Q: The target is a bacterial MIP18 family-like domain-containing protein: METTTLTEAELKEEIVKAIKRVYDPEIPVDVYELGLIYDLKIFPVNNVYVSMTLTSPSCPSAGTLPGEVEQRIREVEGVNDVSLELTFDPPYTTEMMSEEARLELGFM

The starting binder is a nanobody, numbered sequentially along its chain: EVQLVESGGGLVQAGGSLRLFCAASGFTFDDDPDAWLRQAPGKRREWVATIRYDGTARYADSVKDRFTISRDNAKNTVSLQMNSLKPEDTAIYFCARIVEYDEGGLSYIRFYWGQGTQVTVSS

Structure prediction before any mutation:
Amino acid sequence: METTTLTEAELKEEIVKAIKRVYDPEIPVDVYELGLIYDLKIFPVNNVYVSMTLTSPSCPSAGTLPGEVEQRIREVEGVNDVSLELTFDPPYTTEMMSEEARLELGFM
Amino acid sequence: EVQLVESGGGLVQAGGSLRLFCAASGFTFDDDPDAWLRQAPGKRREWVATIRYDGTARYADSVKDRFTISRDNAKNTVSLQMNSLKPEDTAIYFCARIVEYDEGGLSYIRFYWGQGTQVTVSS
Repeated sequence: METTTLTEAELKEEIVKAIKRVYDPEIPVDVYELGLIYDLKIFPVNNVYVSMTLTSPSCPSAGTLPGEVEQRIREVEGVNDVSLELTFDPPYTTEMMSEEARLELGFM
Repeated sequence: EVQLVESGGGLVQAGGSLRLFCAASGFTFDDDPDAWLRQAPGKRREWVATIRYDGTARYADSVKDRFTISRDNAKNTVSLQMNSLKPEDTAIYFCARIVEYDEGGLSYIRFYWGQGTQVTVSS
């Protein structure tokens, strides 16, 4: 037994860690704590689906953030493929931030 | 045009104290939260403390009980009193104002940043 296969839960935990290394270029909070990830699913053979949004559809650097998220997930050991959907439905609001992020930014 | 200007940085020995100041000007409203963040060499900018207009403050665990954020609403200034300083506190300290906009039923956040002030704590 020289190789370790991650459970789905362990793999999801590693994927979340990878996503948390990606930061919004204008807001110094990672994209997961900002609430930009609307859905994250692992399918058979470790195909990963992620649905995400942006804090502003008009931000000039917004076109690079989905690619960075996708790349970080692909780098996780055990991930076979990644399908990323960019959506603006529902529209993003600051209420989607984690409780910790809202407290740190002074909204609570 | 909006502006945030930090001052008060410098070199201090471990165990010492330093007080940072931030002056805000040009904002249409002055009741948004203000924060201090810091960036050590080779590290990401990290949150230090936030103060709301009503004086309610929160602190990162690493600085709690050593740092005090305060706000003078009449002068539109924010300060950070840093006591019992450690070499780990060495960083560029940035003042920020965090503005939430509601436009067309959508919420947006914008950080307005100062230029930063260097704090160096020698052992």

A: All structures and outcomes here are computed predictions, untested by experiment.

Q: The binder's Arg52, in CDR2, lies against target Gly106 and Met108 and hydrogen-bonds to the Met108 backbone. True or false: Arg52Tyr weakens binding.

A: True, predicted binding is far weaker. The candidate has no reliable bound structure, so new contacts are unknown. A rigid ring may be unable to reach the backbone as arginine does.

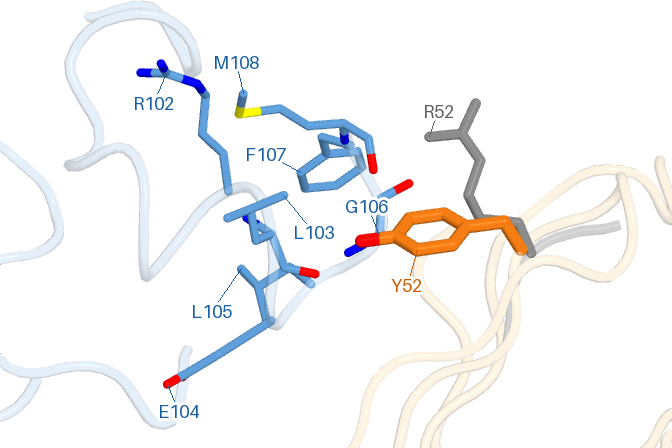
Arg52Tyr overlaid on the earlier pose near target residues Arg102 to Met108, with the old side chain gray, the new one orange and target residues blue. Each close-up shows one of several predicted models, with close polar atoms joined by dashes; the discussion ignores those that don't recur across predictions.

Q: Leu106, in the binder's CDR3, touches target Pro91. Which way does Leu106Arg shift affinity?

A: Upward; predicted affinity rises, and this becomes the working design. Arginine also touches Pro91, so the contacts at this stage don't explain the gain.

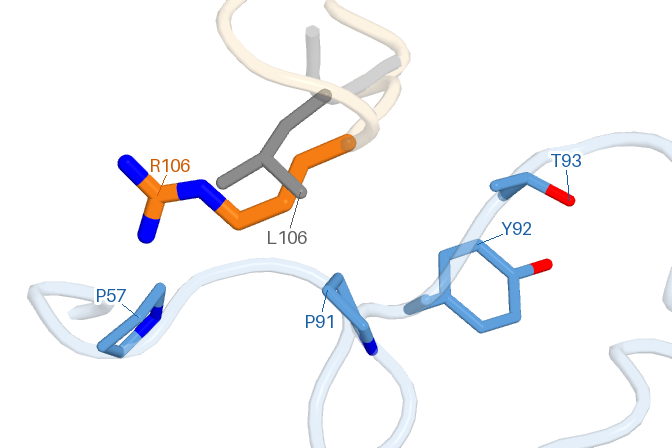
Leu106Arg with target Pro57, Pro91, Tyr92 and Thr93.

Q: What's the likely effect of Arg106Lys, replacing that new arginine beside target Pro91?

A: A predicted loss in binding. Lysine rests against target Thr93 instead of Pro91. Positive charge alone seems insufficient, and arginine's reach or broad tip may matter.

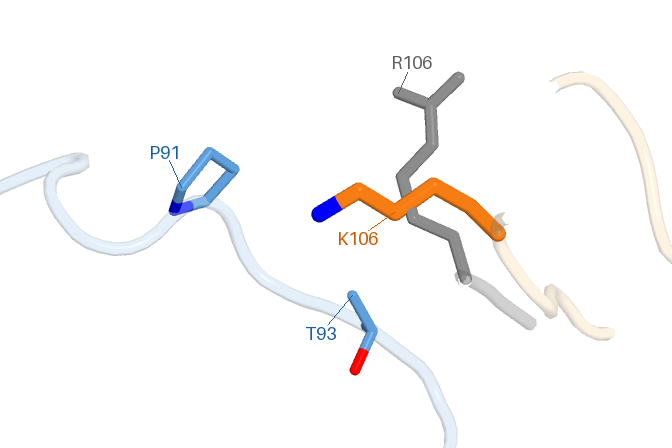
Arg106Lys with target Pro91 and Thr93, the earlier binder overlaid on the new pose.

Q: Ile109 in CDR3 sits among target Ile27, Thr94, Met97 and Phe107. Gain, loss or no change from Ile109Trp?

A: A large predicted loss. The candidate cannot be placed on the target with confidence. Tryptophan's double ring is probably too bulky for this mostly hydrophobic pocket.

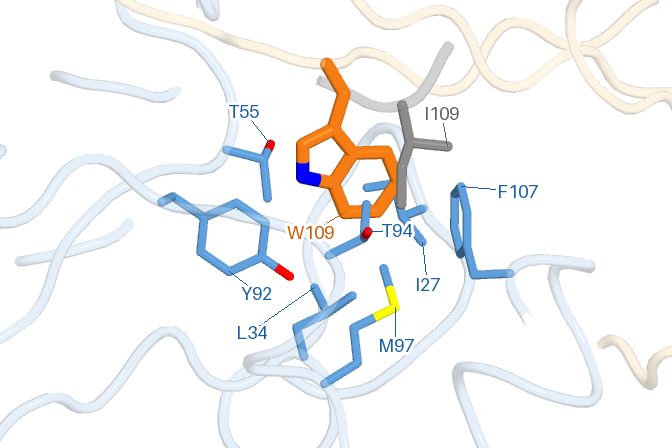
Ile109Trp amid target residues including Ile27, Thr94, Met97 and Phe107.

Q: Thr50 in CDR2 hydrogen-bonds to the backbone of target Glu104. True or false: Thr50His makes a weaker binder.

A: True, it is predicted to be much weaker. Histidine bonds to the backbone of target Leu103 and Glu104 and touches Glu104 and Gly106, but binder Ser107 loses a bond to the target's Thr94 backbone. The larger residue may gain its local contacts by pushing the binder out of position.

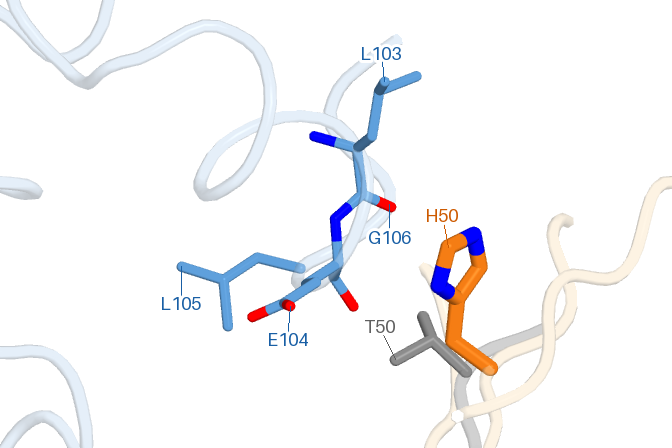
Thr50His with target Leu103, Glu104, Leu105 and Gly106.

Q: Ile98 in CDR3 rests on target Leu105 and Phe107. In which direction does Ile98Lys move affinity?

A: Downward; computed affinity drops sharply, and no dependable complex emerges. Burying a charge against hydrophobic residues is probably costly, and losing isoleucine's shape may be too.

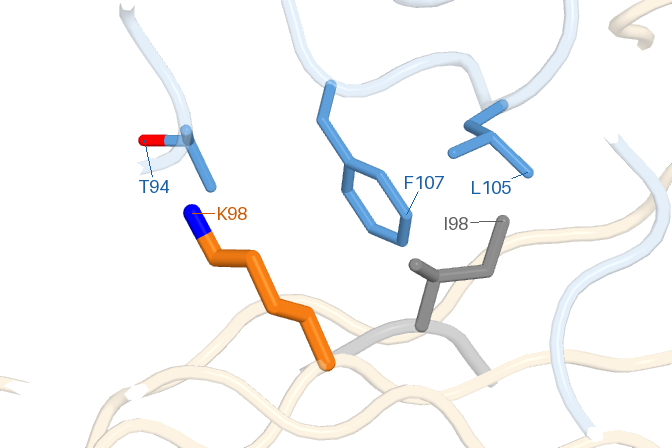
Ile98Lys with target Thr94, Leu105 and Phe107.

Q: What's the likely effect of Arg52Pro, at the CDR2 arginine that contacts target Gly106 and bonds to the Met108 backbone?

A: Binding is expected to weaken. Proline only grazes target Gly106. It is short and cannot donate a hydrogen bond, which plausibly costs the binder its hold on the end of the target chain.

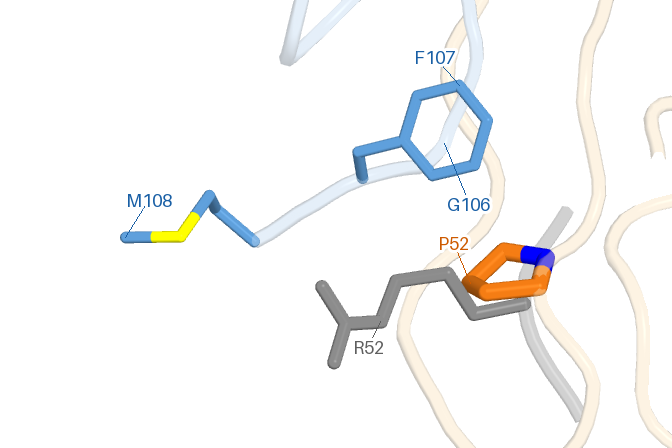
Arg52Pro with target Gly106, Phe107 and Met108.

Q: Gain, loss or no change from Ile109Leu, where the binder's isoleucine meets target Ile27, Thr94, Met97 and Phe107?

A: No real change is predicted, so the working design keeps Ile109. Leucine meets the same residues, and binder Thr50 picks up contact with target Leu105. The pocket appears to accept another aliphatic side chain of equal size.

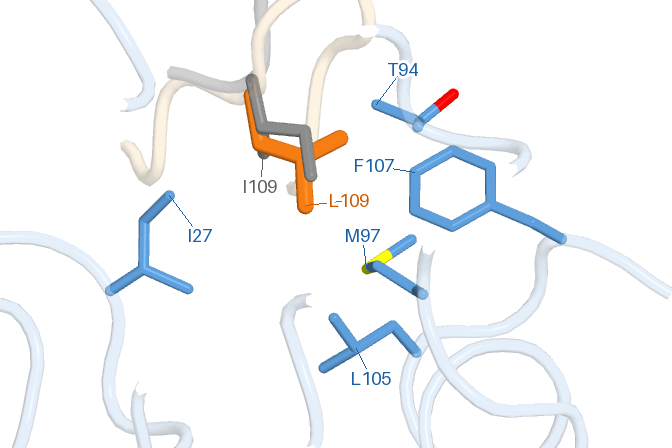
Ile109Leu with target Ile27, Thr94, Met97, Leu105 and Phe107.

Q: Arg58 in CDR2 leans on target Leu103. True or false: Arg58Tyr weakens binding.

A: False, predicted binding strengthens, and Tyr58 joins Arg106 in the working design. Tyrosine keeps the Leu103 contact, while binder Thr50 and Ser107 settle against target Glu104 and Thr94, respectively. An aromatic ring probably suits a leucine neighbor better than a charged side chain does.

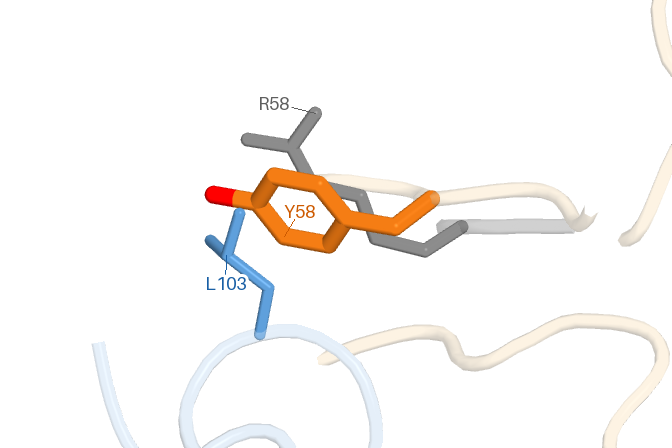
Arg58Tyr beside target Leu103.

Q: Glu100 in CDR3 hydrogen-bonds to target Thr94 and touches both it and Phe107. Which way does Glu100Lys shift affinity?

A: Upward; modelled affinity rises, and the working design takes on Lys100. Lysine keeps the same contacts, and binder Tyr58 gains a hydrogen bond to the target's Met108 backbone. Threonine's hydroxyl can partner a donor or an acceptor, which may be why the reversal is tolerated, but the local contacts don't explain the gain.

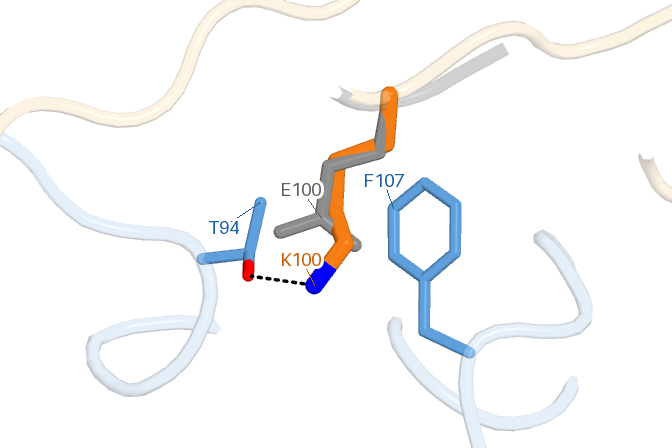
Glu100Lys with target Thr94 and Phe107.

Q: Ser107 in CDR3 pairs backbone to backbone with target Tyr92, touches Thr93 and Thr94, and bonds to the Thr94 backbone. What's the likely effect of Ser107Asp?

A: Likely no real change in predicted binding, so Ser107 stays. Aspartate retains those contacts and adds a hydrogen bond to Thr94. The cost of stripping water from a carboxylate may cancel that benefit.

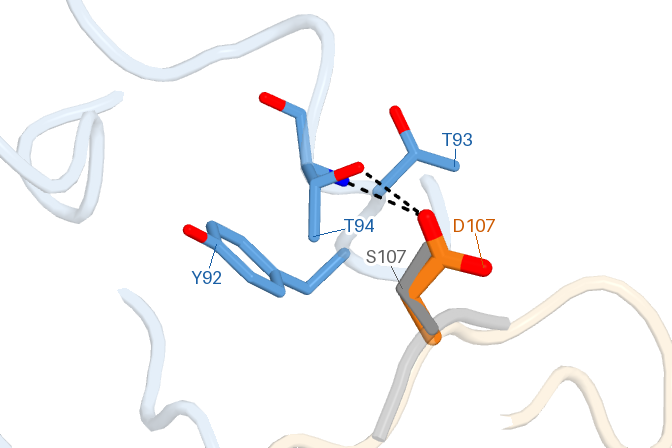
Ser107Asp with target Tyr92, Thr93 and Thr94.

Q: In the working design, Arg106 now hydrogen-bonds to the backbone of target Leu54 and Thr55 and lies against Pro57 and Pro91. Gain, loss or no change from Arg106Gly?

A: A predicted loss. Glycine merely brushes target Pro91 and Tyr92. The loop's other contacts shift: binder Glu103 meets target Pro57, and binder Tyr108 meets target Thr55. Binder Ser107 trades its bond to target Thr94 for one between backbones, and both it and Ile109 stop nestling against Thr94. The new contacts apparently cannot replace those lost.

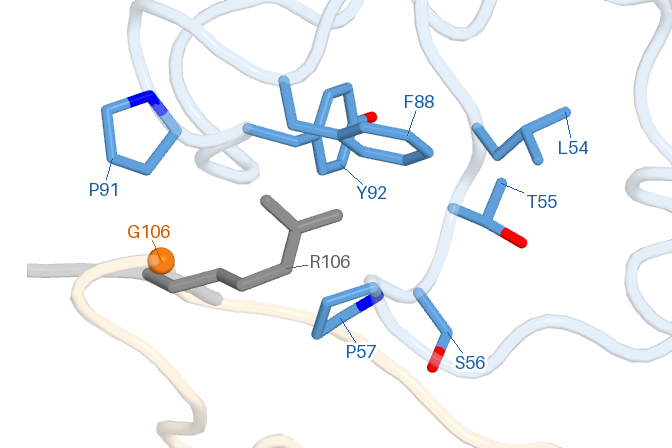
Arg106Gly with target residues including Leu54, Thr55, Pro57, Pro91 and Tyr92.

Q: Binder Lys100 bonds to target Thr94 and touches Thr94 and Phe107. True or false: Lys100Val makes a weaker binder.

A: True, it is predicted to be weaker. Valine keeps only the Phe107 contact. Binder Tyr58 also loses its bond to target Met108, and binder Ser107 its packing against Thr94. Since glutamate and lysine both reach Thr94, length and a polar tip seem useful here.

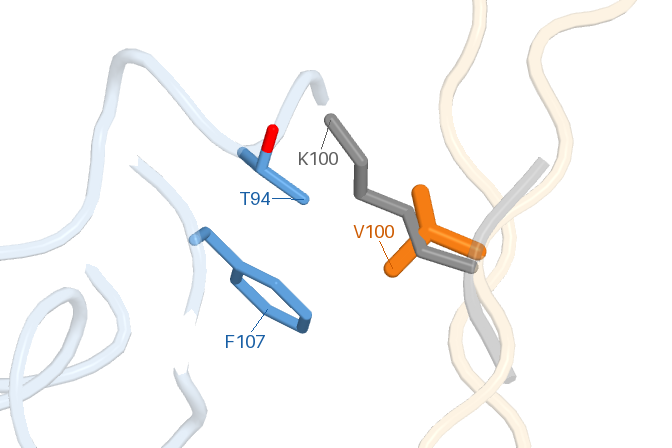
Lys100Val with target Thr94 and Phe107.

Q: In which direction does Arg106Tyr move affinity, given that this binder arginine bonds to target Leu54 and Thr55 and touches Pro57 and Pro91?

A: Downward; predicted affinity falls steeply. Tyrosine lies against target Ser56, Pro57 and Pro91 without arginine's hydrogen bonds. Binder Tyr58 and Ser107 also lose their bonds to the target backbone at Met108 and Thr94. The stiff ring may disturb how the whole binder sits.

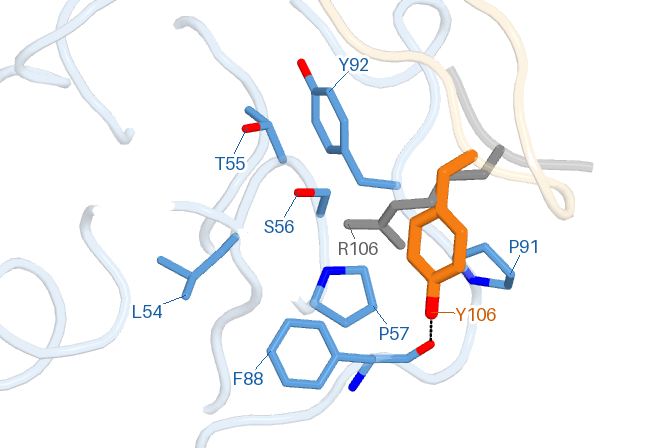
Arg106Tyr with target residues including Leu54, Thr55, Ser56, Pro57 and Pro91.

Q: Binder Thr50 now both touches target Glu104 and bonds to its backbone. What's the likely effect of Thr50Leu?

A: A large loss in computed binding, with no trustworthy bound arrangement. Leucine is bigger and lacks the hydroxyl. Together with the histidine candidate, this suggests the position needs to be small as well as able to hydrogen-bond.

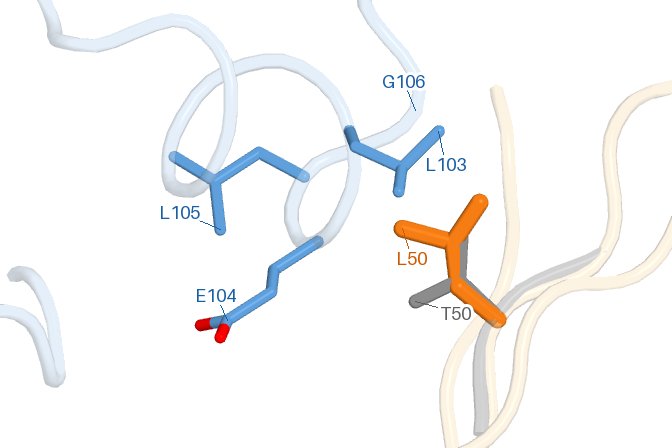
Thr50Leu overlaid on the earlier pose near target Leu103, Glu104, Leu105 and Gly106.

Q: Pro33 in CDR1 sits against target Gly106. Gain, loss or no change from Pro33His?

A: A loss, predicted to be large. Histidine bonds to the target's Gly106 backbone and touches Gly106 and Phe107. However, binder Tyr58 loses its bond to target Met108, and binder Ser107 its packing against target Thr94. As with Thr50His, extra bulk may spoil the fit elsewhere.

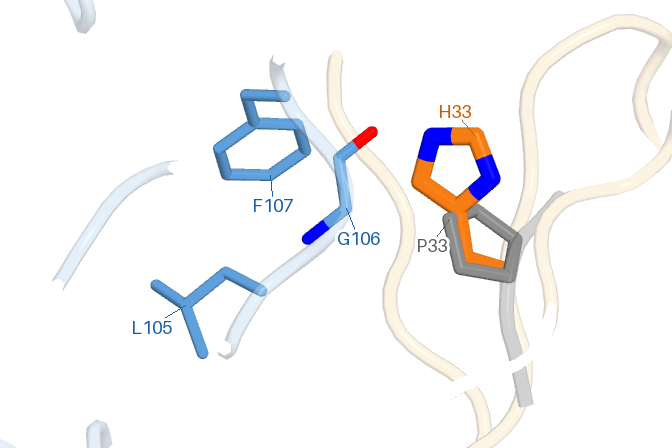
Pro33His with target Leu105, Gly106 and Phe107.

Q: Binder Ile98 contacts target Leu105 and Phe107. True or false: Ile98Leu weakens binding.

A: True, modelled binding is far weaker, and the candidate's placement is too uncertain to read contacts from. Leucine matches isoleucine in size and hydrophobicity, so the branching probably matters here, although the same swap is tolerated at binder position 109.

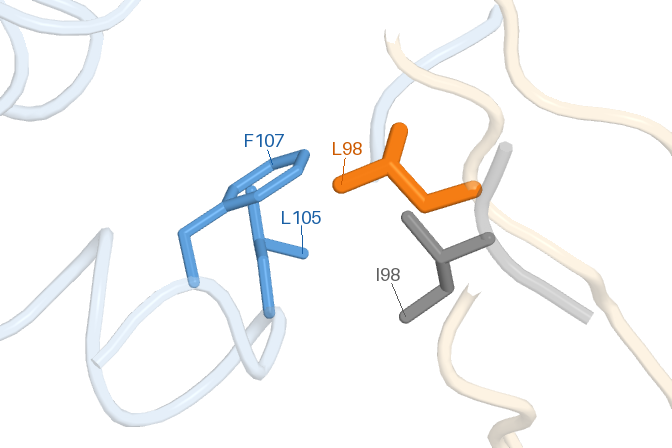
Ile98Leu with target Leu105 and Phe107.

Q: Binder Arg52 now touches target Gly106 and Met108 and bonds to the backbone of both. Which way does Arg52Lys shift affinity?

A: Neither way; predicted affinity is about the same, and Arg52 stays. Lysine keeps only the Met108 bond, while binder Tyr58 loses its own bond to that residue. A long, flexible, positive donor seems sufficient, which neither tyrosine nor proline provides.

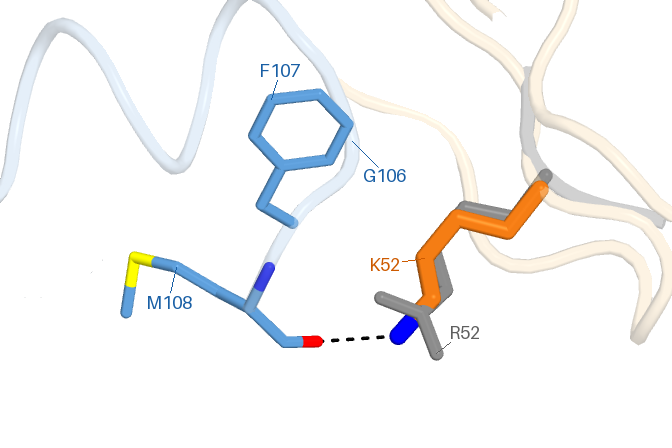
Arg52Lys with target Gly106, Phe107 and Met108.

Q: What's the likely effect of Arg106Val, replacing the binder arginine that spans target Leu54, Thr55, Pro57 and Pro91?

A: A loss in predicted binding. Valine makes only glancing contact with target Pro91 and Tyr92. It cannot form arginine's hydrogen bonds and is probably too short to fill its place.

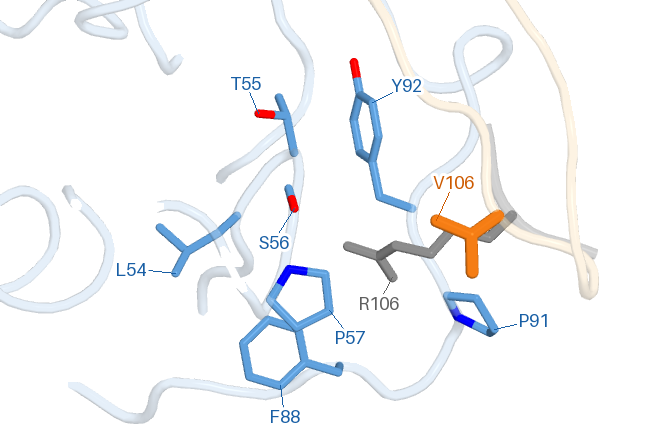
Arg106Val with target residues including Leu54, Thr55, Pro57, Pro91 and Tyr92.

Q: Which design comes out best overall?

A: The one carrying Arg58Tyr, Glu100Lys and Leu106Arg. It is predicted to bind far better than the starting nanobody, with a confidently modelled interface.

Its sequence is: EVQLVESGGGLVQAGGSLRLFCAASGFTFDDDPDAWLRQAPGKRREWVATIRYDGTAYYADSVKDRFTISRDNAKNTVSLQMNSLKPEDTAIYFCARIVKYDEGGRSYIRFYWGQGTQVTVSS

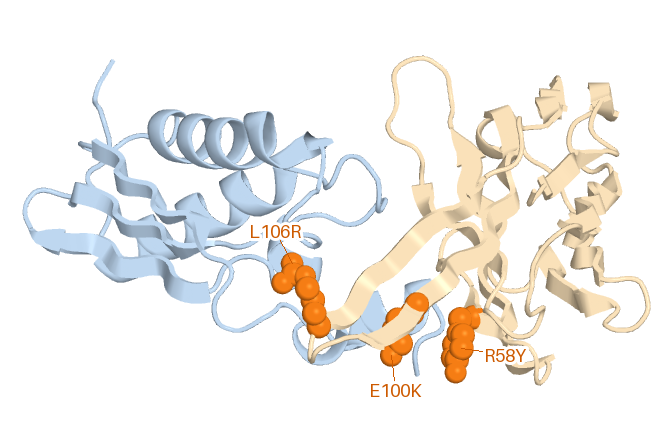
The whole final complex, with the target pale blue, the binder pale orange and the side chains changed by Arg58Tyr, Glu100Lys and Leu106Arg as orange spheres.

Q: What does this target want from a binder?

A: The predictions favor a closely fitted hydrophobic core surrounded by hydrogen bonds, mostly to the target's backbone. Binder Ile98, Ile109 and Phe111 together cover target Ile27, Pro28, Leu105 and Phe107. Position 98 favors isoleucine even over leucine, while 109 takes either. Framework residues Leu37, Arg44, Trp47 and Trp113 add contacts with target Tyr23, Pro28 and Glu104, though they, like Phe111, go untested.

Along the target's tail, from Leu103 to Met108, the favored binder residues are a compact proline at 33, a small polar threonine at 50, arginine or lysine at 52, and tyrosine at 58. In CDR3, arginine does best at 106, where it reaches the backbone of target Leu54 and Thr55. Lysine does best at 100, reaching target Thr94, and 107 accepts serine or aspartate.

The predictions argue against added bulk at binder positions 33, 50 and 109, short side chains or tyrosine at 52 and 106, and valine at 100. They also warn against trusting a conservative swap, as with Ile98Leu and Arg106Lys, or a new hydrogen bond that comes at the expense of contacts elsewhere.